Interviewer: The target is a Nitrospirota protein containing an RNA polymerase sigma-70 region 4 domain: MAEKWYDDLPDDAFLTETDKAYEKAVSTIRDGLNKGLDFDSACAAIEAKNEEMRRHIIDDMLKVLIAEEHFTKNVTLAELAEKLKVSADRLESAKAEMLEDVKNSSIKAFYKSLKPGNA

The starting binder is a nanobody: EVQLVESGGGLVQPGGSLRLSCAASGFIISEYEMSWVRQAPGKGLEWVSYIYGFSGYINYADSVKGRFTISRDNSKNTLYLQMNSLRAEDTASYYCARRDITRGGPIVWGQGTLVTVSS

The two are predicted to dock like this:
Amino acid sequence: MAEKWYDDLPDDAFLTETDKAYEKAVSTIRDGLNKGLDFDSACAAIEAKNEEMRRHIIDDMLKVLIAEEHFTKNVTLAELAEKLKVSADRLESAKAEMLEDVKNSSIKAFYKSLKPGNA
Amino acid sequence: EVQLVESGGGLVQPGGSLRLSCAASGFIISEYEMSWVRQAPGKGLEWVSYIYGFSGYINYADSVKGRFTISRDNSKNTLYLQMNSLRAEDTASYYCARRDITRGGPIVWGQGTLVTVSS
């Protein structure tokens, strides 16, 4: 089979300035969390070009953490709230938005339906 | 396995419309930046639009603002590009792409779908 033309492109071939800002902000949050900062403290260090972008990045990171920890690794929302030092209500609201977005009774079941090899 | 499959390209007259689809499998599109990128014949690649993350933050290249609309249906794991008021300069192969901004993984590309705008 022939290789695709894009196989030789560097990983950053189409990073827009907005993409670079998002990627930097996400890296900042992950680094802060790895150093033991709570979620709000980790987010305080990010740079965003405006408050709308900042809010979107923070909202996205919270939901990514729910997907990674709660849905994929079975960490409870109570445990995650304690780890991140955020309210359980904030995590429950974010989870409800994720479920509404996919219109599915369980976002974990939706994740399983998309992955090959799941027994 | 991760796959992106574009469809909906074709021949259209100037001023016409087309809707491109990108069916994703092996991952959940709301976790990633999903983008449309195009390559006109004999030209370099041009970023067109993206929709990112659970928040659905959207941006467009100036050349397509007001004419193109990116969207997704997360329950179908499918990305769309509605193209209106098409012009000859929109002629290109259109690719959907996934970028993992939050984890830094490699870009995943579709095979592309050809859009030709000609009278």

Where do they meet?

Designer: On a mostly helical site. The binder's framework covers target Trp5 and Phe14, while its CDR loops reach target Asp19, His56, Asp60 and Phe110. Numbering is sequential along each chain. Nothing here is measured; structures and outcomes alike are computed.

Interviewer: Binder Arg103, in CDR3, forms a salt bridge with target Glu68. With Arg103Ala, is binding tightened or loosened?

Designer: Loosened, by the look of the prediction. No reliable pose emerges, but the charge pair may help anchor the starting design.

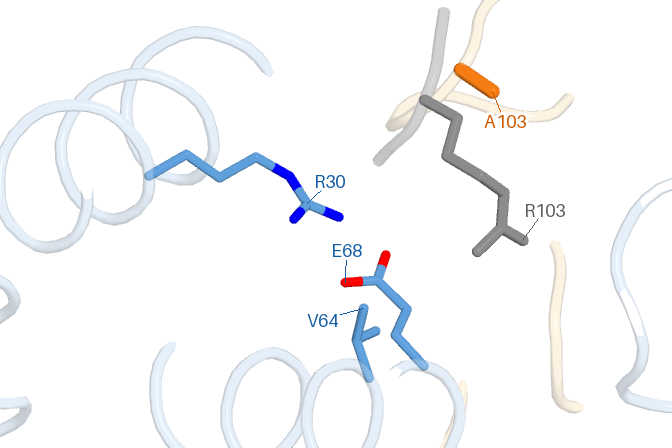
Arg103Ala, with the old side chain gray, the new one orange, and target Arg30, Val64 and Glu68 blue. Dashes in these pictures mark polar contacts in a single prediction; the text goes by what most predictions agree on, which may be fewer bonds.

Interviewer: In CDR2, Tyr57 rests against target His56. Does Tyr57Arg leave binding intact?

Designer: No, predicted binding is badly impaired. The binder's placement is uncertain; perhaps flexible arginine cannot stand in for a flat ring.

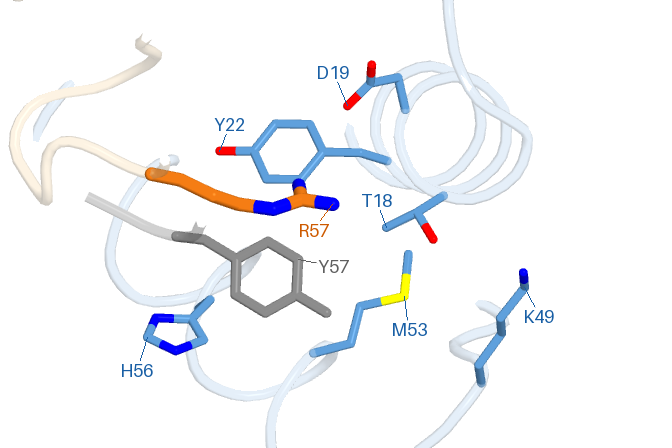
Tyr57Arg with target Tyr22, Met53 and His56.

Interviewer: Glu31, in CDR1, hydrogen-bonds to target Tyr111. In which direction does Glu31Ser/Arg103Ser, which also changes Glu68's partner, push binding?

Designer: Downward, as modelled. Without a dependable pose, I cannot divide the blame.

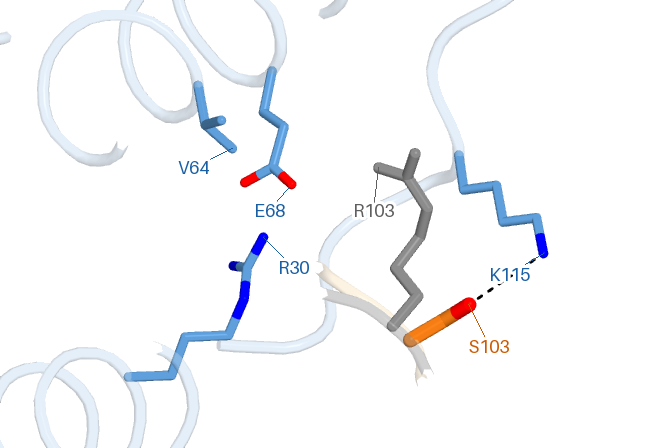
Arg103Ser with target Arg30, Val64, Glu68 and Lys115.

Interviewer: Suppose I say Arg103Ser alone would impair recognition. True?

Designer: True, in the prediction, and the pose is again unsettled. Like alanine, serine lacks the reach and charge for target Glu68, a plausible shared cause.

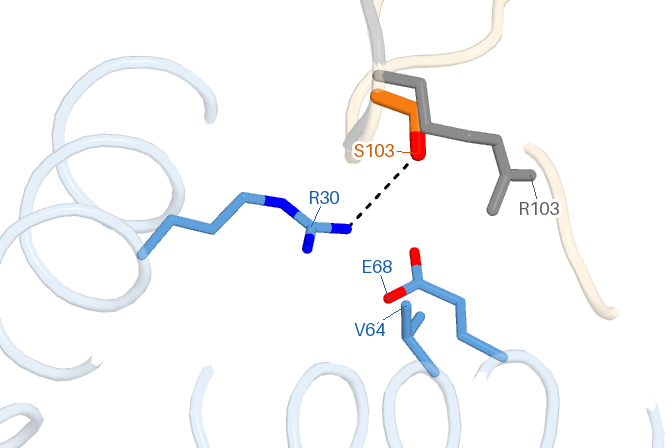
Arg103Ser with target Arg30, Val64 and Glu68.

Interviewer: Is Glu31Phe, at that contact with target Tyr111, tolerated without loss of affinity?

Designer: Yes, and predicted affinity even improves, making this candidate the running best. The pose shifts, and Phe31 lies against target Phe110, Ser113 and Leu114. Binder Ile28 trades target Tyr111 for Val102, Ser105 and Ala109. This largely nonpolar patch probably suits a ring better than a carboxylate.

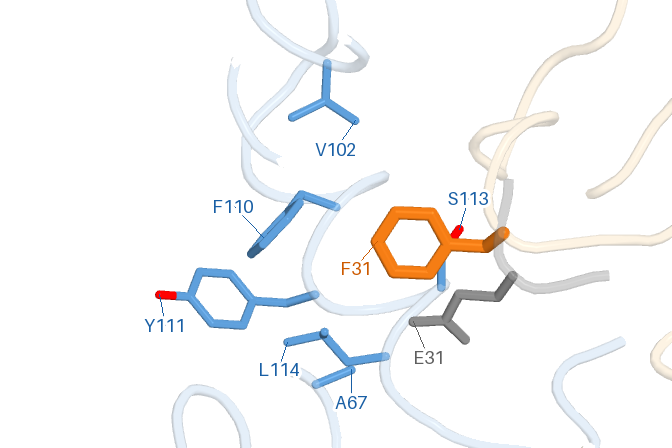
Glu31Phe with target Phe110, Tyr111, Ser113 and Leu114.

Interviewer: Now binder Tyr32 hydrogen-bonds to target Asn118, Ser55 bonds to His56 and Asp60, and Pro106 touches Gly117. Does Tyr32Leu/Ser55Thr/Pro106Leu tighten or loosen binding?

Designer: It is expected to loosen it greatly. With all three loops changed and no trustworthy pose, the cause stays open.

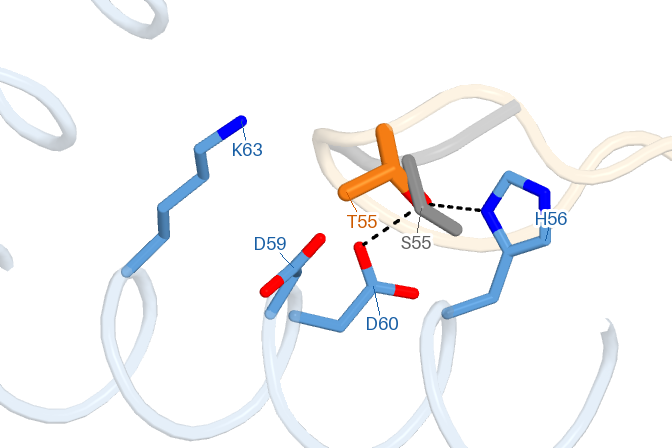
Ser55Thr with target His56, Asp59, Asp60 and Lys63.

Interviewer: Binder Tyr57 now lies across target Glu52, Met53 and His56. Does binding survive Tyr57Ser intact?

Designer: No, computed binding suffers severely, with no clear placement. Since arginine also fares badly, the ring's broad surface probably matters.

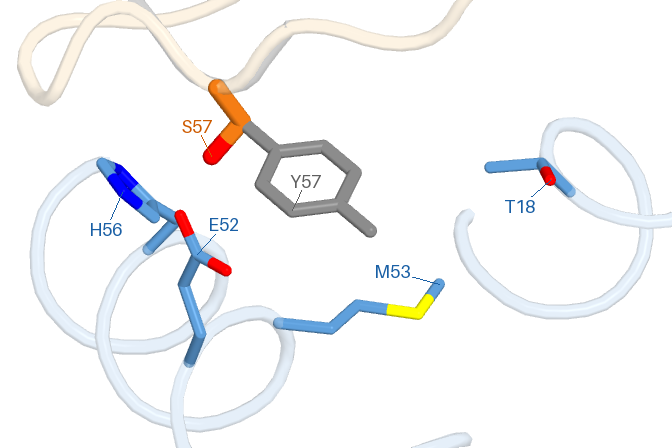
Tyr57Ser, overlaid on the earlier pose, with target Glu52, Met53 and His56.

Interviewer: Binder Tyr32 bonds to target Asn118, Glu33 sits near Asp19, and Arg103 now contacts Val64, Ser113, Leu114 and Pro116. Which way does Tyr32Phe/Glu33Arg/Arg103Ala push binding?

Designer: Upward in the prediction, giving a new running best. Phe32 meets target Ser113 and Pro116, Arg33 forms a salt bridge with Asp19, and Ala103 has no lasting partner. Turning repulsion into attraction is an appealing explanation, though no replacement is isolated. Alanine may be affordable now because the bridge to target Glu68 is already gone.

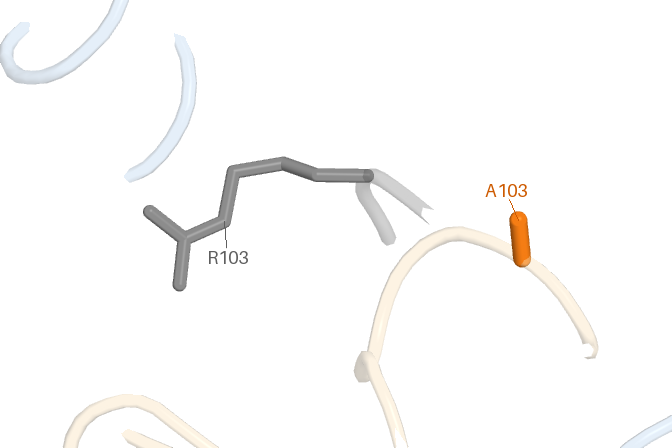
Arg103Ala, with the old binder overlaid on the new pose and no target residue near enough to draw.

Interviewer: Binder Ile28 touches target Asp101, Val102, Ser105 and Phe110, Phe32 meets Ser113 and Pro116, and Gly56 grazes His56. Ile28Leu/Phe32Gly/Gly56Asp would impair recognition: true?

Designer: True, as modelled. Leu28 still reaches target Val102 and Phe110, but Gly32 and Asp56 hold nothing steadily. Losing the ring may cost packing and slacken CDR1.

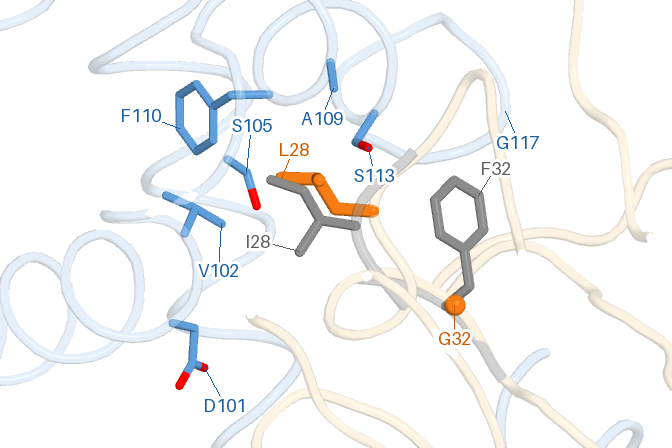
Ile28Leu/Phe32Gly with target Val102, Ala109, Phe110 and Ser113.

Interviewer: Tyr50, in CDR2, touches target Thr16 and hydrogen-bonds to Thr18; Ile107, in CDR3, brushes Ala13. Is Tyr50Thr/Ile107Leu tolerated?

Designer: Yes, predicted affinity improves greatly, and this becomes the running best. The direct contacts hardly explain it: Thr50 has no steady partner, and Leu107 only skims target Asp11 and Ala13. Binder Arg33 does gain a salt bridge with target Glu23, so removing bulk may let its neighbours settle.

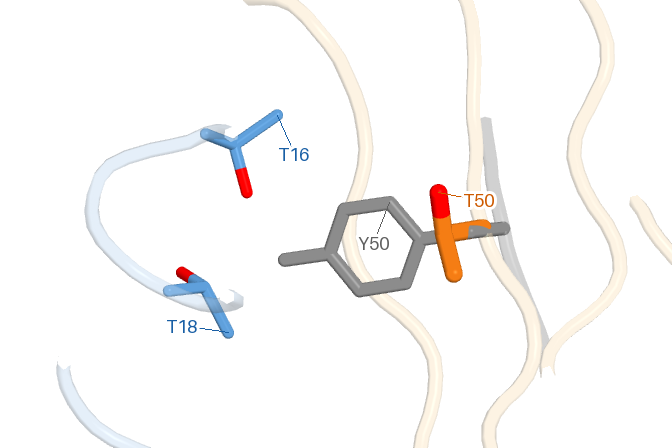
Tyr50Thr with target Thr16 and Thr18.

Interviewer: Binder Phe27 grazes target Ala109 and Ser113, and Ser30 hydrogen-bonds to Asp101. Binder Tyr52 nestles against target Thr18 and Tyr22, bonding to Asp19. With Phe27Asn/Ser30Arg/Tyr52Lys, is binding tighter or looser?

Designer: Much looser, the prediction suggests. Arg30 and Lys52 form salt bridges with target Asp101 and Asp19 respectively, but Asn27 sits idle, and binder Ile28 and Phe31 lose some packing. Added charge pairs apparently cannot make up for a poorer fit.

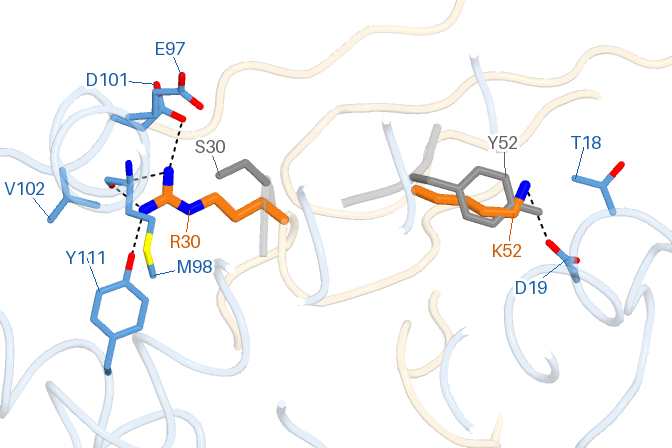
Ser30Arg/Tyr52Lys with target Asp19, Asp101 and Tyr111.

Interviewer: Binder Tyr52 bonds to target Asp19, Tyr57 covers Glu52, Met53 and His56, and Leu107 skims Asp11. Does Tyr52Phe/Tyr57Val/Leu107Arg leave binding intact?

Designer: No, modelled binding falls sharply. Phe52 keeps its packing but lacks the hydroxyl for target Asp19, and Val57 reaches only His56. These losses probably outweigh Arg107's new hydrogen bonds to the target backbone from Leu9 to Asp11.

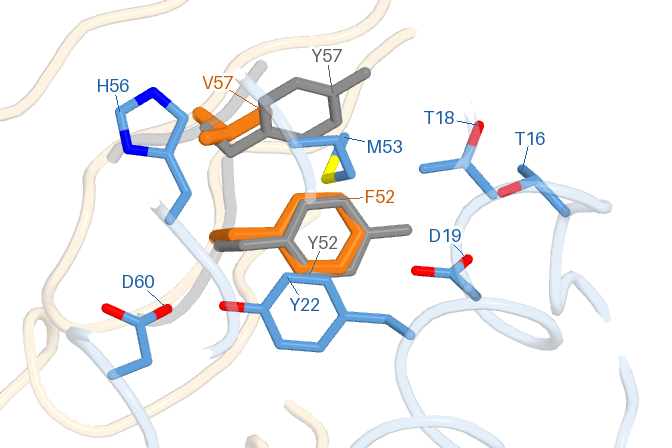
Tyr52Phe/Tyr57Val with target Asp19, Tyr22, Met53 and His56.

Interviewer: Binder Phe31 now sits among target Met98, Val102, Phe110 and Ser113, Tyr52 holds Asp19, and Ala103 brushes Glu23. Where does Phe31Arg/Tyr52Asn/Ala103Pro push binding?

Designer: Steeply downward, as computed. Arg31 pairs with target Glu68 but approaches the target's like-charged Arg30. Asn52 retains only target Tyr22, and Pro103 leans on Glu23. Giving up two well-seated rings is the likely cost.

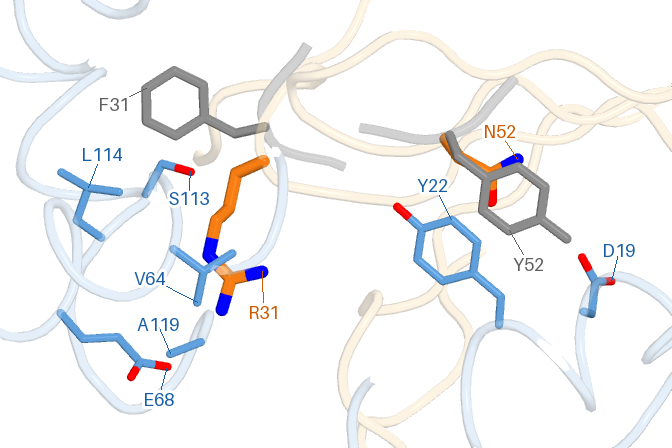
Phe31Arg/Tyr52Asn with target Asp19, Tyr22, Val64 and Glu68.

Interviewer: Phe31Leu alone, in that patch around target Phe110, would impair recognition. True?

Designer: True, predicted recognition weakens. Leu31 keeps target Phe110 and Ser113 but misses Met98 and Val102. Being nonpolar seems insufficient without the ring's breadth.

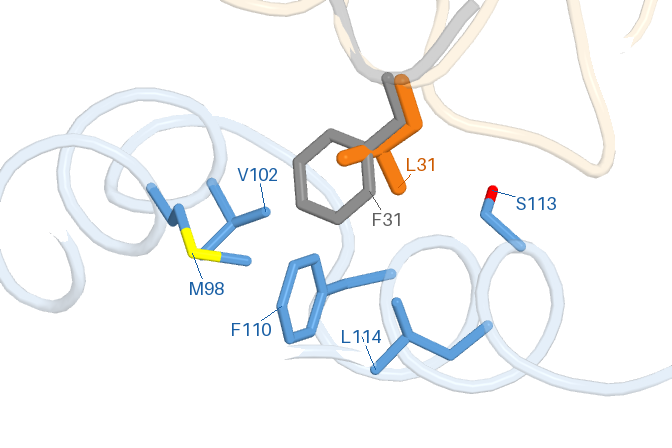
Phe31Leu with target Met98, Val102, Phe110 and Ser113.

Interviewer: In CDR2, Gly53 just reaches target Asp60, while Phe54 bonds to it through the backbone and touches Lys63 and Met98. Is Gly53Thr/Phe54Asp tolerated?

Designer: No, much of the predicted affinity is lost. Thr53 hydrogen-bonds to target Asp60, but Asp54 touches only His56. A carboxylate probably sacrifices packing and is unwelcome near acidic Asp60.

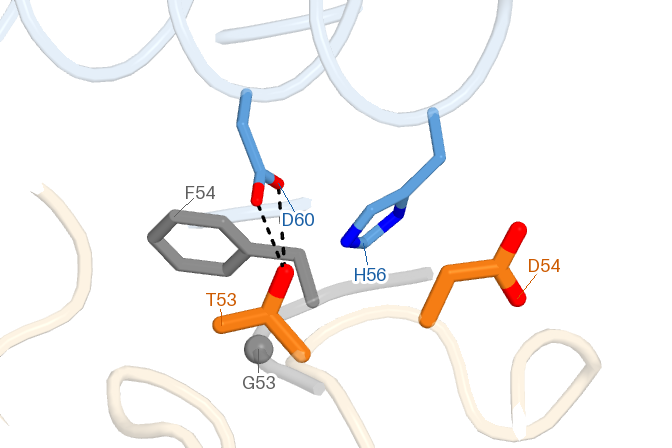
Gly53Thr/Phe54Asp with target His56 and Asp60, the old binder overlaid on the new pose.

Interviewer: Binder Asn59 hydrogen-bonds to target Thr18, while Phe31 and Tyr57 cover the Phe110 and Met53 patches. Does Phe31Leu/Tyr57Lys/Asn59Gly tighten or loosen binding?

Designer: It loosens modelled binding drastically. Leu31 touches only target Ala67, Lys57 only His56, and Gly59 nothing consistently. The replacements at 57 and 59 may compound leucine's own cost.

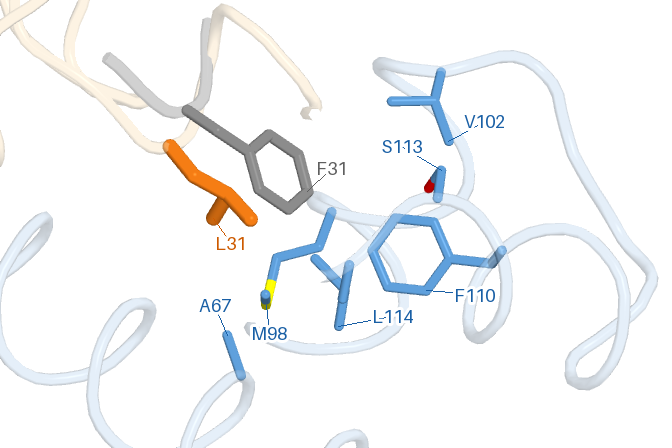
Phe31Leu with target Ala67, Met98, Val102 and Phe110.

Interviewer: Binder Phe31 and Phe32 both meet target Ser113, and Arg33 bridges Asp19 and Glu23. Does Phe31Glu/Phe32Tyr/Arg33Ser preserve binding?

Designer: No, it is predicted to impair it. The pose shifts: Glu31 bonds to target Tyr111, Tyr32 has no stable contact, and Ser33 scarcely reaches Asp19. Lost packing and lost salt bridges probably both contribute.

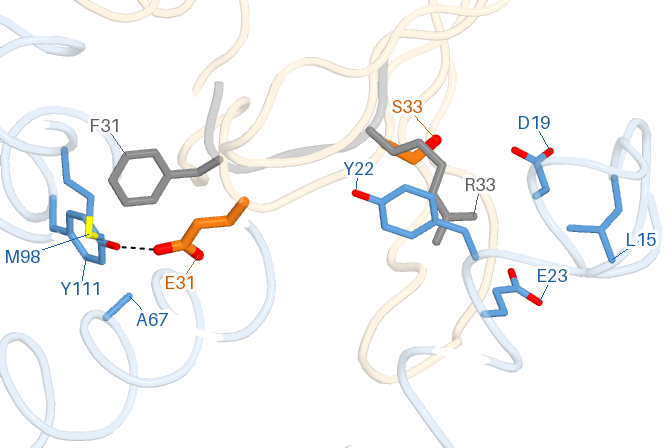
Phe31Glu/Arg33Ser with target Asp19, Glu23, Met98 and Tyr111.

Interviewer: Which candidate is best overall?

Designer: The one carrying Glu31Phe/Tyr32Phe/Glu33Arg/Tyr50Thr/Arg103Ala/Ile107Leu, with a confidently modelled interface and far better predicted binding than the start: EVQLVESGGGLVQPGGSLRLSCAASGFIISFFRMSWVRQAPGKGLEWVSTIYGFSGYINYADSVKGRFTISRDNSKNTLYLQMNSLRAEDTASYYCARRDITAGGPLVWGQGTLVTVSS

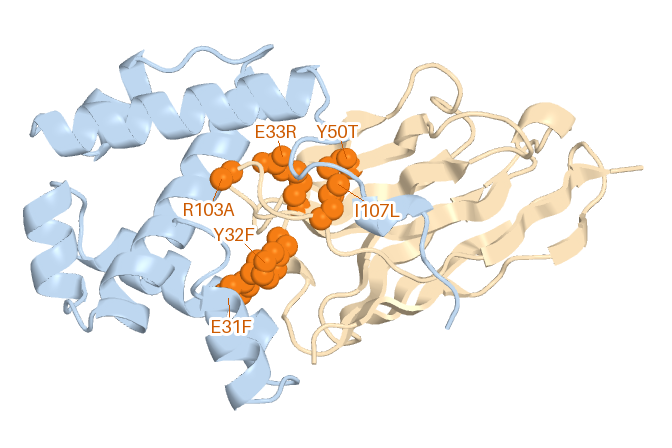
The final complex, target pale blue and binder pale orange, with side chains that differ from the start as orange spheres.

Interviewer: What does this target want from a binder?

Designer: The predictions favor aromatic rings at binder positions 31 and 57, where single replacements give the clearest evidence: phenylalanine against target Met98, Val102 and Phe110, and tyrosine across Glu52, Met53 and His56.

Less directly, they favor binder Arg33 facing target Asp19 and Glu23, Tyr52 offering its hydroxyl to Asp19, phenylalanines at 32 and 54, and small Thr50 together with Leu107. Binder Leu45 and Trp109 cover target Trp5 and Phe14, though no candidate probes them.

They argue against shrinking the rings at 31 and 57, placing acidic side chains beside target Asp19 or Asp60, and trading close packing for extra salt bridges.